Antibody Fv variants against an Ada DNA repair metal-binding domain-containing protein

Target, the bacterial Ada DNA repair metal-binding domain-containing protein (residues written without a prefix): MYTLLGGDGVPYQSPTPGTFGGYKPMRIYGRLDCRSALRHIAAGHYVPHRVFFADEVTAVTAGYRPCARCLPAAYREWKQQS

Starting Fv (H: for heavy and L: for light, each chain numbered sequentially): VH: QVQLQESGPGLVKPSETLSLTCTVSGFSYTLLLQHWVRQAPGKGLEWLGVINSARRTYYNTPFTSRLTISVDTSKNQFSLKLSSVTAADTAVYYCARQHDLAFQHWGQGTLVTVSS VL: EIVLTQSPDFQSVTPKEKVTITCRASQSIDSNLHWYQQKPDQSPKLLIKHASTLESGIPSRFSGSGSGTDFTLTINSLEAEDAATYYCQQSEGGPFTFGQGTKLEIK

Folding the sequences together gives this model.
């Protein structure tokens, strides 16, 4: 079982792993293999605050913005809405 | 630029369904988070619920049995239906767009009065 | 549900004075607190997001501070156009909630 974050911000248990990762303090989501996120994980900053989402729409609904580095197209779209 | 416009009947009879539409322009549907917020006359703001781009909805607890939020992507329109209304549902209804966790864009609001 | 309590409910102030409005959360919401201004017969307008980030186009006399449970909106040198009702709003968890509002009037 995997702990994922729902669109309402509430954790739940899932038999399927998440497909996107998130950093709760900054409310940023990205690919699981994001180089920026992996660097922060290696530095020990991310692990207590890392969350996982079933899909991108869930991350957006929970209020997370796309990572500008690993999701540049999504980030441009997000920025245009402001 | 983002624009939101509420529309619908200003008068609804008790026990009937309040139905409103929010027309949205100036931004992409792909990552859209569309909220409804209301304000009873002389009172504060009350969050009602949200719909996302996958049409999943999250409602404030008192409204879960009466509220339906939906979207028509062909018209860029979001709808609110609130069933079994009473005088307590008299309020100005706003649609609002969430960006970066805050309600950055608001419609002008539309007053709905529940009266016989 | 996270309750936000504002103080004061009402304040009558003289132009050019400093105004402080507080918002207290019933549990920690980190910095997920936003401030809105609402003038009569208008929709709310976002002023401050994430406790302290000034929204684009908002005058620099507005500022926000705080984290956790205690938050403050400050208006340095109040102007007549700032007469309005001010609301705090939390986005830490659903349901999203607003404070009860603080009405500012000009003397």
């Amino acid at each position: 079982m995997y702990t994922l974050l729902g669109g309402d911000g509430v954790p739940y248990q899932s038999p399927t792993p998440g497909t996107f990762g998130g950093y709760k303090p900054m409310r940023i989501y990205g690919r699981l293999d994001c180089r920026s996120a992996l660097r922060h994980i290696a530095a020990g900053h991310y692990v207590p605050h890392r969350v996982f989402f079933a899909d991108e729409v869930t991350a957006v609904t929970a209020g997370y913005r796309p990572c500008a580095r690993c999701l540049p197209a999504a980030y441009r779209e997000w920025k245009q809405q402001s | 630029q983002v624009q939101l416009q509420e529309s619908g009947p200003g008068l609804v009879k008790p026990s009937e369904t309040l139905s409103l539409t929010c027309t949205v322009s100036g931004f992409s549907y792909t990552l859209l988070l569309q909220h409804w917020v209301r304000q009873a006359p002389g009172k504060g703001l009350e969050w009602l619920g949200v719909i996302n781009s996958a049409r999943r909805t999250y409602y404030n607890t008192p409204f879960t049995s009466r509220l339906t939020i939906s979207v028509d992507t062909s018209k860029n329109q979001f709808s609110l239906k609130l069933s079994s209304v009473t005088a307590a549902d008299t309020a100005v209804y706003y649609c609002a767009r969430q960006h970066d966790l805050a309600f950055q864009h608001w419609g002008q609001g539309t007053l709905v009065t529940v009266s016989s | 549900e996270i309750v936000l309590t504002q103080s004061p409910d009402f304040q009558s102030v003289t132009p050019k004075e400093k105004v402080t409005i507080t918002c207290r959360a019933s549990q920690s919401i980190d910095s997920n607190l936003h401030w809105y201004q609402q003038k009569p017969d208008q929709s709310p307008k976002l002023l401050i997001k994430h406790a302290s980030t000034l929204e684009s186009g908002i005058p620099s006399r507005f500022s926000g501070s705080g984290s956790g449970t205690d938050f403050t909106l400050t208006i340095n040198s109040l102007e007549a156009e700032d007469a309005a009702t001010y609301y705090c709003q939390q986005s830490e968890g659903g349901p999203f909630t607003f404070g009860q509002g603080t009405k500012l009037e000009i003397k």

All structures and effects on binding here were computed, not measured.

1. The model said that H:Ala54 to Gly with H:Leu101 to Trp greatly weakened the interface relative to the start. H:Ala54 had rested against target Val57, and H:Leu101, in CDR-H3, against Arg27 and Gly63. The variant could not be placed reliably on the target, so crowding by the large indole was only a guess. The start remained the working design.

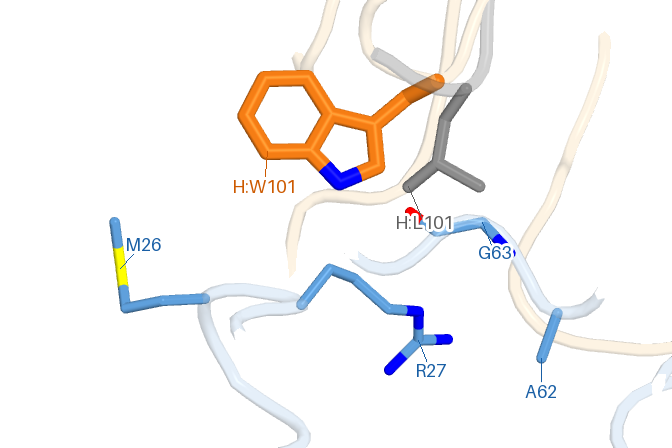
H:Leu101 to Trp near Arg27 and Gly63, with the old side chain gray, the new one orange and target residues blue. Each close-up shows one of several predicted models, with close polar atoms joined by dashes; the text counts only contacts that most of the models share.

2. The binder with H:Leu33 to Tyr and H:Leu101 to Asp was a far weaker predicted hit than the working design. In CDR-H1, H:Leu33 had covered Val60 and Thr61. Again no dependable bound structure emerged. Either extra bulk at H:33 or a charge replacing a nonpolar contact at H:101 could have been responsible.

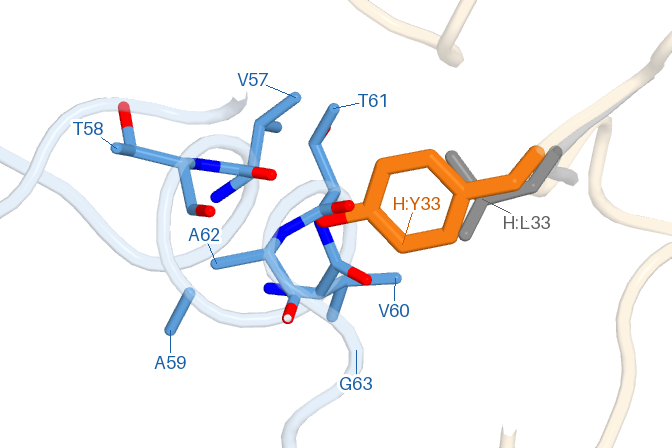
H:Leu33 to Tyr, laid onto the earlier design's pose, beside Val60 and Thr61.

3. The variant with L:Ser91 to Ile and L:Gly94 to Tyr was set against the working design, and its computed binding was about the same. These CDR-L3 positions had only grazed Arg27 and Asp8. Now the L:Ile91 backbone hydrogen-bonded to Arg27, while L:Tyr94 lay against Asp8 and bonded to the Thr61 backbone. The added contacts brought no clear benefit, and neither mutation was kept.

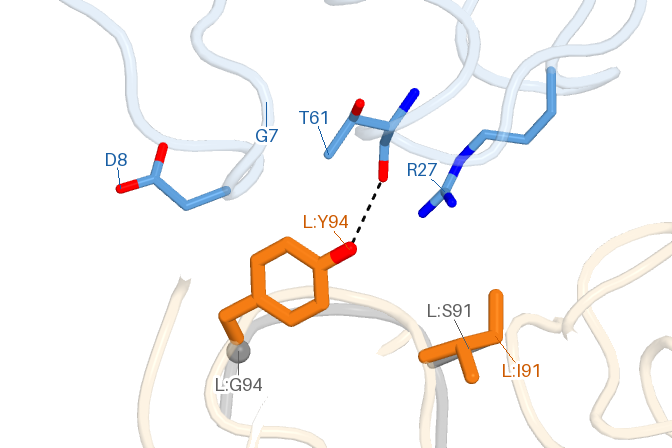
L:Ser91 to Ile and L:Gly94 to Tyr, with Asp8, Arg27 and Thr61.

4. Where H:Thr30 to Arg and H:Leu31 to Phe were made, predicted affinity climbed sharply. In CDR-H1, threonine had hydrogen-bonded to Glu77, whereas arginine formed salt bridges with both Glu56 and Glu77 and leaned on Ala74. Leucine had reached only Val60, but phenylalanine also met Pro66, Ala74, Glu77 and Trp78. A long cation between two acids and a ring on a largely nonpolar patch both made chemical sense, though their shares could not be separated. This became the working design.

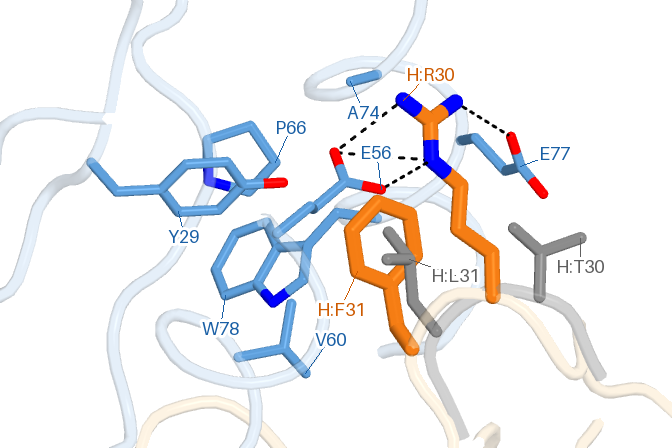
H:Thr30 to Arg and H:Leu31 to Phe among Glu56, Val60, Pro66, Ala74, Glu77 and Trp78.

5. For H:Arg30 to Ser with L:Glu92 to Asp, the predicted outcome was a loss of affinity. Serine hydrogen-bonded to Glu77 and, through its backbone, to Gln81, but both salt bridges went. In CDR-L3, glutamate had paired with Lys24 and Arg27, while the shorter aspartate held only Arg27. New hydrogen bonds elsewhere apparently could not repay the lost charge pairing.

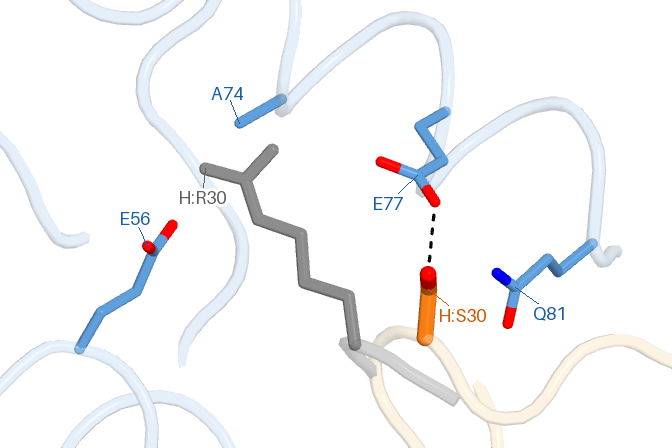
H:Arg30 to Ser, with Glu56, Glu77 and Gln81.

6. According to the model, H:Arg30 to Ser with H:His99 to Phe left the interface about as strong as before. Serine again gave up the salt bridges, and in CDR-H3 phenylalanine sat against Trp78, Gln81 and Ser82, just as histidine had. The more hydrophobic ring may have offset a cost at H:30, but the contacts did not settle that. The working design stayed.

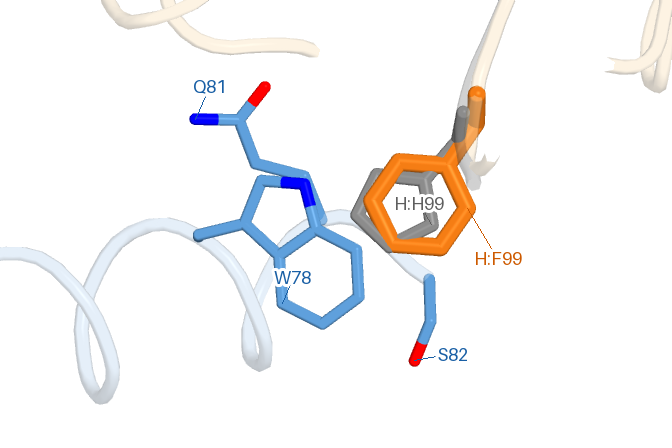
H:His99 to Phe beside Trp78, Gln81 and Ser82.

7. With H:His99 to Trp and H:Gln104 to Arg, both in CDR-H3, the binder was predicted to be a comparable hit to the working design. Tryptophan kept histidine's partners, reached Lys79 and hydrogen-bonded to the Trp78 backbone. Arginine touched Ser82, as glutamine had. H:99 thus seemed to accept rings of several sizes without rewarding a bigger one. Neither mutation was carried forward.

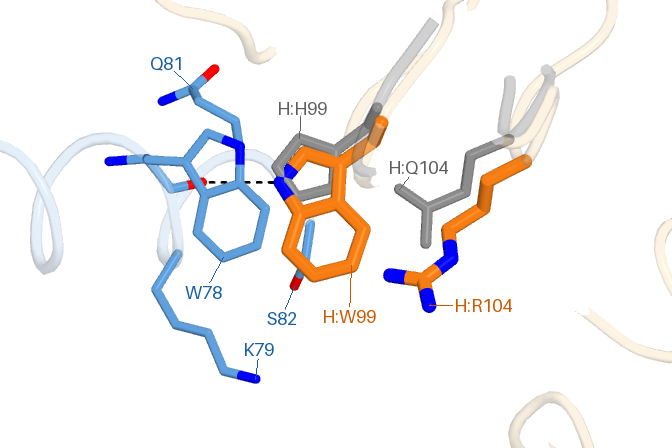
H:His99 to Trp and H:Gln104 to Arg, with Trp78, Lys79, Gln81 and Ser82.

8. Set against the working design, the variant with H:Arg30 to Ser and H:Gln34 to Ile had inferior computed binding. H:Ser30 offered just a hydrogen bond to Glu77 in place of arginine's salt bridges and packing. Neither residue at H:34 made lasting contact with the target, so losing arginine was the likelier cause, although an indirect effect of isoleucine remained possible.

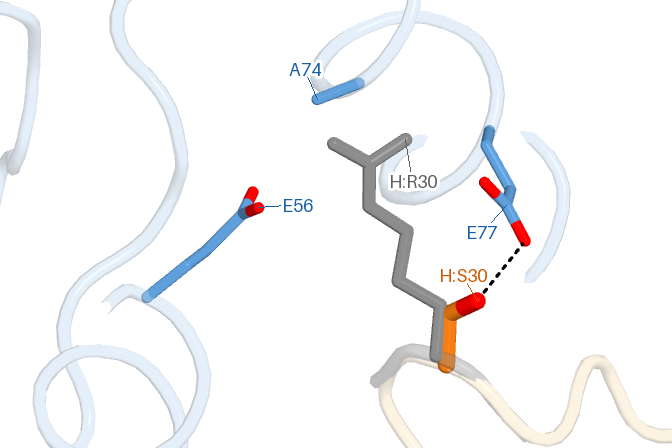
H:Arg30 to Ser near Glu56, Ala74 and Glu77.

9. Where H:Asp100 to Ser and L:Gly94 to Leu were introduced, modelled affinity rose. Serine lay against Trp78 as aspartate had, while leucine settled onto Asp8, which glycine had only brushed. Hydrogen bonds also appeared from H:His99 to the Trp78 backbone and from the L:Glu92 backbone to Arg27. Filling the space beside the Asp8 loop plausibly helped, but leucine was not tested alone. Both mutations entered the working design.

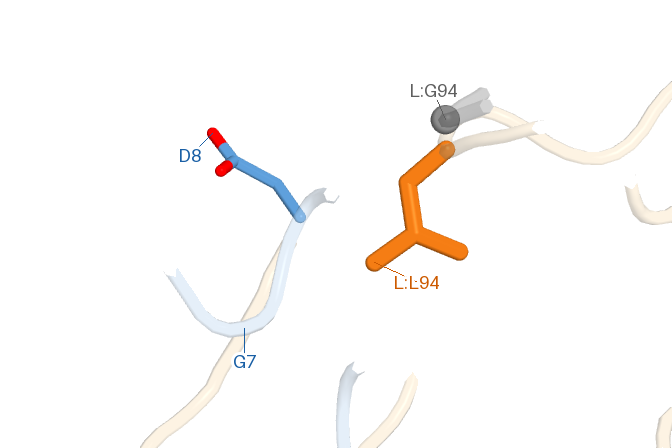
L:Gly94 to Leu beside Gly7 and Asp8.

10. For H:Leu33 to Gly with H:Ser100 to Gly, the prediction was a large loss of affinity. H:33 lost its hold on Val60 and Thr61, and H:100 went from resting on Trp78 to skimming it and Gly63. Removing these side chains probably left gaps at the interface and may also have loosened both loops.

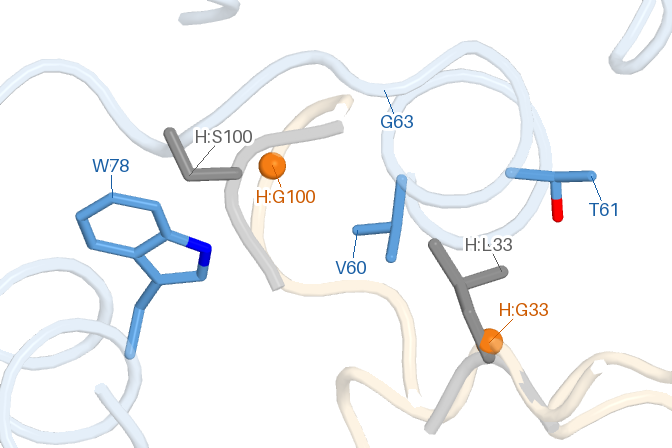
H:Leu33 to Gly and H:Ser100 to Gly, with Val60, Thr61, Gly63 and Trp78.

11. The model said that H:Gln34 to Ile, H:Ser100 to Asp, H:Leu101 to Ser and L:Gly93 to Arg together strengthened the interface. In CDR-L3, glycine had hardly reached Asp8, whereas arginine lay along Gly9 and Val10, apparently using its length more than its charge. H:Ile34 stayed off the target, H:Asp100 kept the Trp78 contact, and H:Ser101 eased away from Gly63. Elsewhere, L:Asp30 gained a salt bridge to Lys24 and H:Arg97 engaged Gln81. No single mutation could be credited, and all four joined the working design.

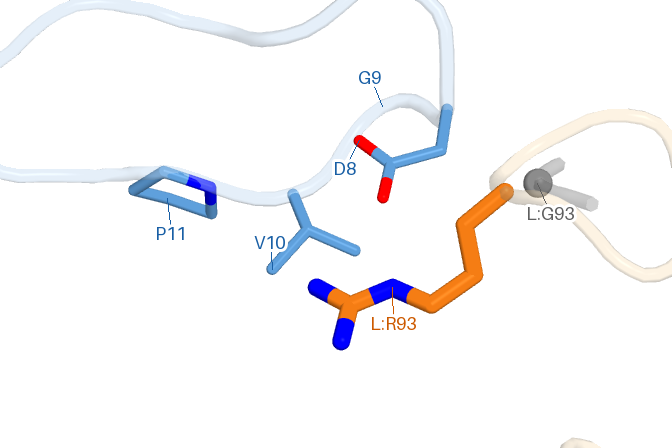
L:Gly93 to Arg alongside Asp8, Gly9, Val10 and Pro11.

12. The binder with H:Phe27 to His, H:Ser53 to Lys, H:Ser101 to His and H:Gln104 to Met was a far weaker predicted hit than the working design. All four original residues had been marginal contacts. H:His27 still grazed Gln81, H:Lys53 and H:Met104 had no stable partner, and H:His101 reached Arg27. Nearby, H:Ser28 lost its Glu77 hydrogen bond and H:Arg30 left Ala74, while H:Tyr29 came against the target. That suggested an unfavorable rearrangement of CDR-H1.

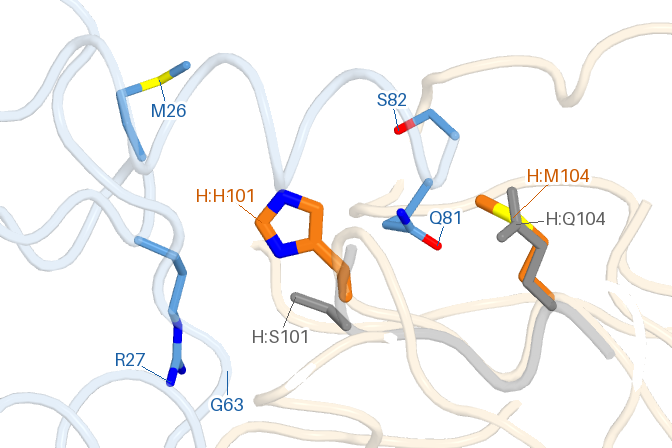
H:Ser101 to His and H:Gln104 to Met, with Arg27, Gly63, Gln81 and Ser82.

13. The variant with H:Phe31 to Glu and H:Tyr58 to Phe was compared with the working design, and its computed binding was far inferior. Glutamate touched only Trp78 and Gln81, abandoning most of the patch the ring had covered. In CDR-H2, H:Phe58 kept Asp8 and Thr61 but lost Gly7. Putting an acid by a nonpolar surface and Glu77 looked like the larger problem, though the two mutations were not separated.

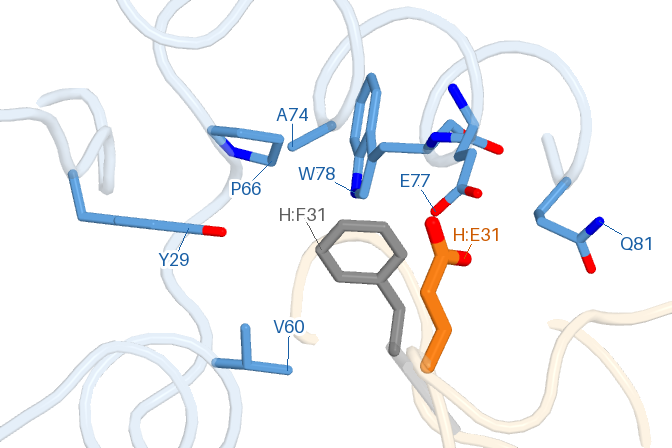
H:Phe31 to Glu among Val60, Pro66, Ala74, Glu77, Trp78 and Gln81.

14. Where H:Ser28 to Arg, H:Leu33 to Tyr, L:Asp30 to Ile and L:Arg93 to Ser were made, predicted affinity fell steeply. H:28 lost its hydrogen bond to Glu77, L:30 in CDR-L1 traded its Lys24 salt bridge for packing against Lys24 and Pro25, and L:93 let go of Gly9 and Val10. H:Tyr33 retained Val60 and Thr61 and bonded to the latter's backbone, yet neighbors lost contact with Ala74 and Val57. Its bulk may have displaced them, which would also fit design 2.

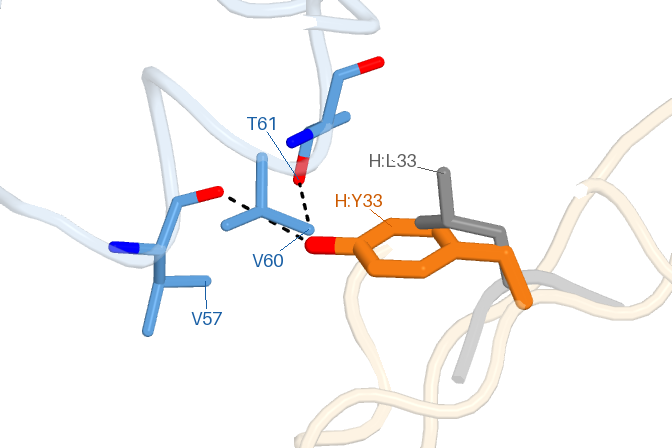
H:Leu33 to Tyr beside Val57, Val60 and Thr61.

15. For H:Arg30 to Thr, H:Phe31 to Leu, L:Asp30 to Tyr and L:Leu94 to Gly, the predicted outcome was lower affinity. H:Thr30 made only a hydrogen bond to Glu77, H:Leu31 reached just Val57 and Val60, and L:Gly94 kept the backbone bond to Asp8 without the packing. L:Tyr30 exchanged a salt bridge for contacts with Lys24, Pro25 and His49. Three mutations restored starting residues, so the decline was consistent with designs 4 and 9.

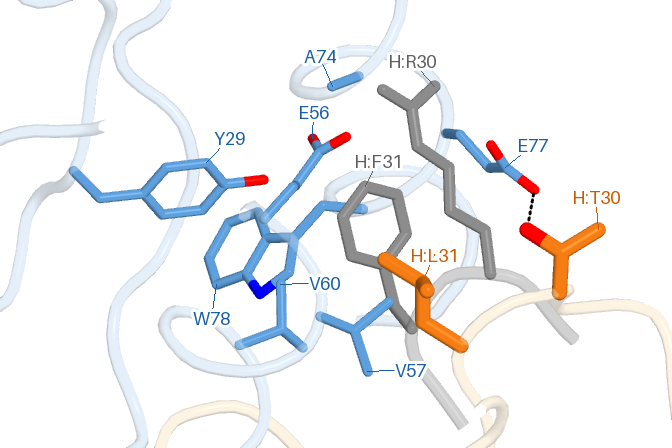
H:Arg30 to Thr and H:Phe31 to Leu, with Glu56, Val57, Val60 and Glu77.

16. In the model, H:Arg30 to Ser, H:Ser53 to Tyr, H:Arg56 to Glu and H:His99 to Phe greatly weakened the interface. In CDR-H2, H:Arg56 had paired with Asp55 and hydrogen-bonded to Thr58, but glutamate merely brushed Val57. H:Ser30 lost the salt bridges, and H:Phe99 kept its packing but not histidine's hydrogen bonds. H:Tyr53 picked up Val57 and Val60, and the binder shifted on the target. Removing two cations and adding an acid probably suited this acidic face poorly.

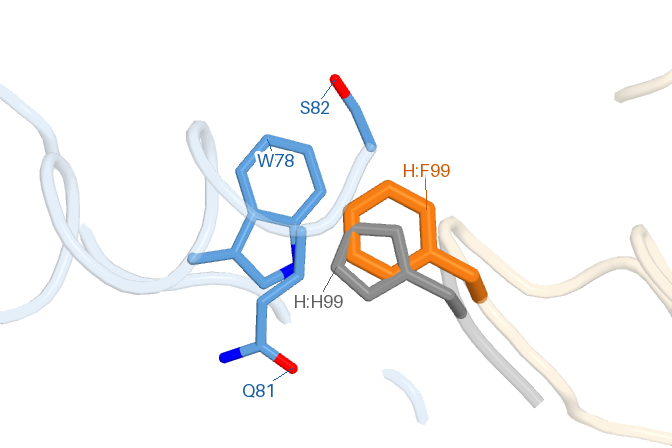
H:His99 to Phe, with Trp78, Gln81 and Ser82.

Design 11 was the best overall, with far better predicted binding than the start and a confidently modelled interface. It differed from the start by carrying H:Arg30, H:Phe31, H:Ile34, H:Ser101, L:Arg93 and L:Leu94.

Final sequence: VH: QVQLQESGPGLVKPSETLSLTCTVSGFSYRFLLIHWVRQAPGKGLEWLGVINSARRTYYNTPFTSRLTISVDTSKNQFSLKLSSVTAADTAVYYCARQHDSAFQHWGQGTLVTVSS VL: EIVLTQSPDFQSVTPKEKVTITCRASQSIDSNLHWYQQKPDQSPKLLIKHASTLESGIPSRFSGSGSGTDFTLTINSLEAEDAATYYCQQSERLPFTFGQGTKLEIK

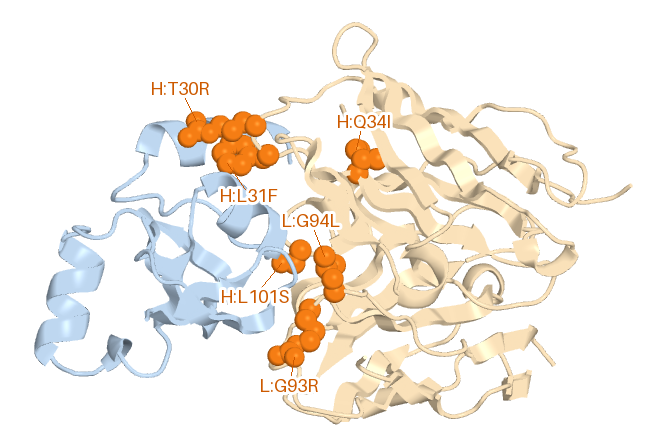
The whole final complex, with the target pale blue, the binder pale orange and side chains that differ from the start as orange spheres.

Since mutations always came in groups, preferences at single positions were inferences. On the target's helices, the predictions favored a long cation at H:30 for Glu56 and Glu77, an aromatic ring at H:31 for the patch around Val60, Pro66 and Trp78, and a medium aliphatic side chain at H:33 for Val60 and Thr61. Support came from H:Ser28 at Glu77, H:Arg56 at Asp55, and a ring at H:99 against Trp78, where histidine was enough.

On the light chain, they favored acids at L:30 and L:92 facing Lys24 and Arg27, with glutamate's reach at L:92. They also favored side chains long enough to lie against Asp8 to Val10, namely arginine at L:93 and leucine at L:94.

They disfavored designs with an acid at H:31 or H:56, glycine or tyrosine at H:33, or tryptophan, histidine or aspartate at H:101, where serine was accepted. Extra contacts alone did not reliably improve predicted binding, least of all when CDR-H1 lost part of its grip.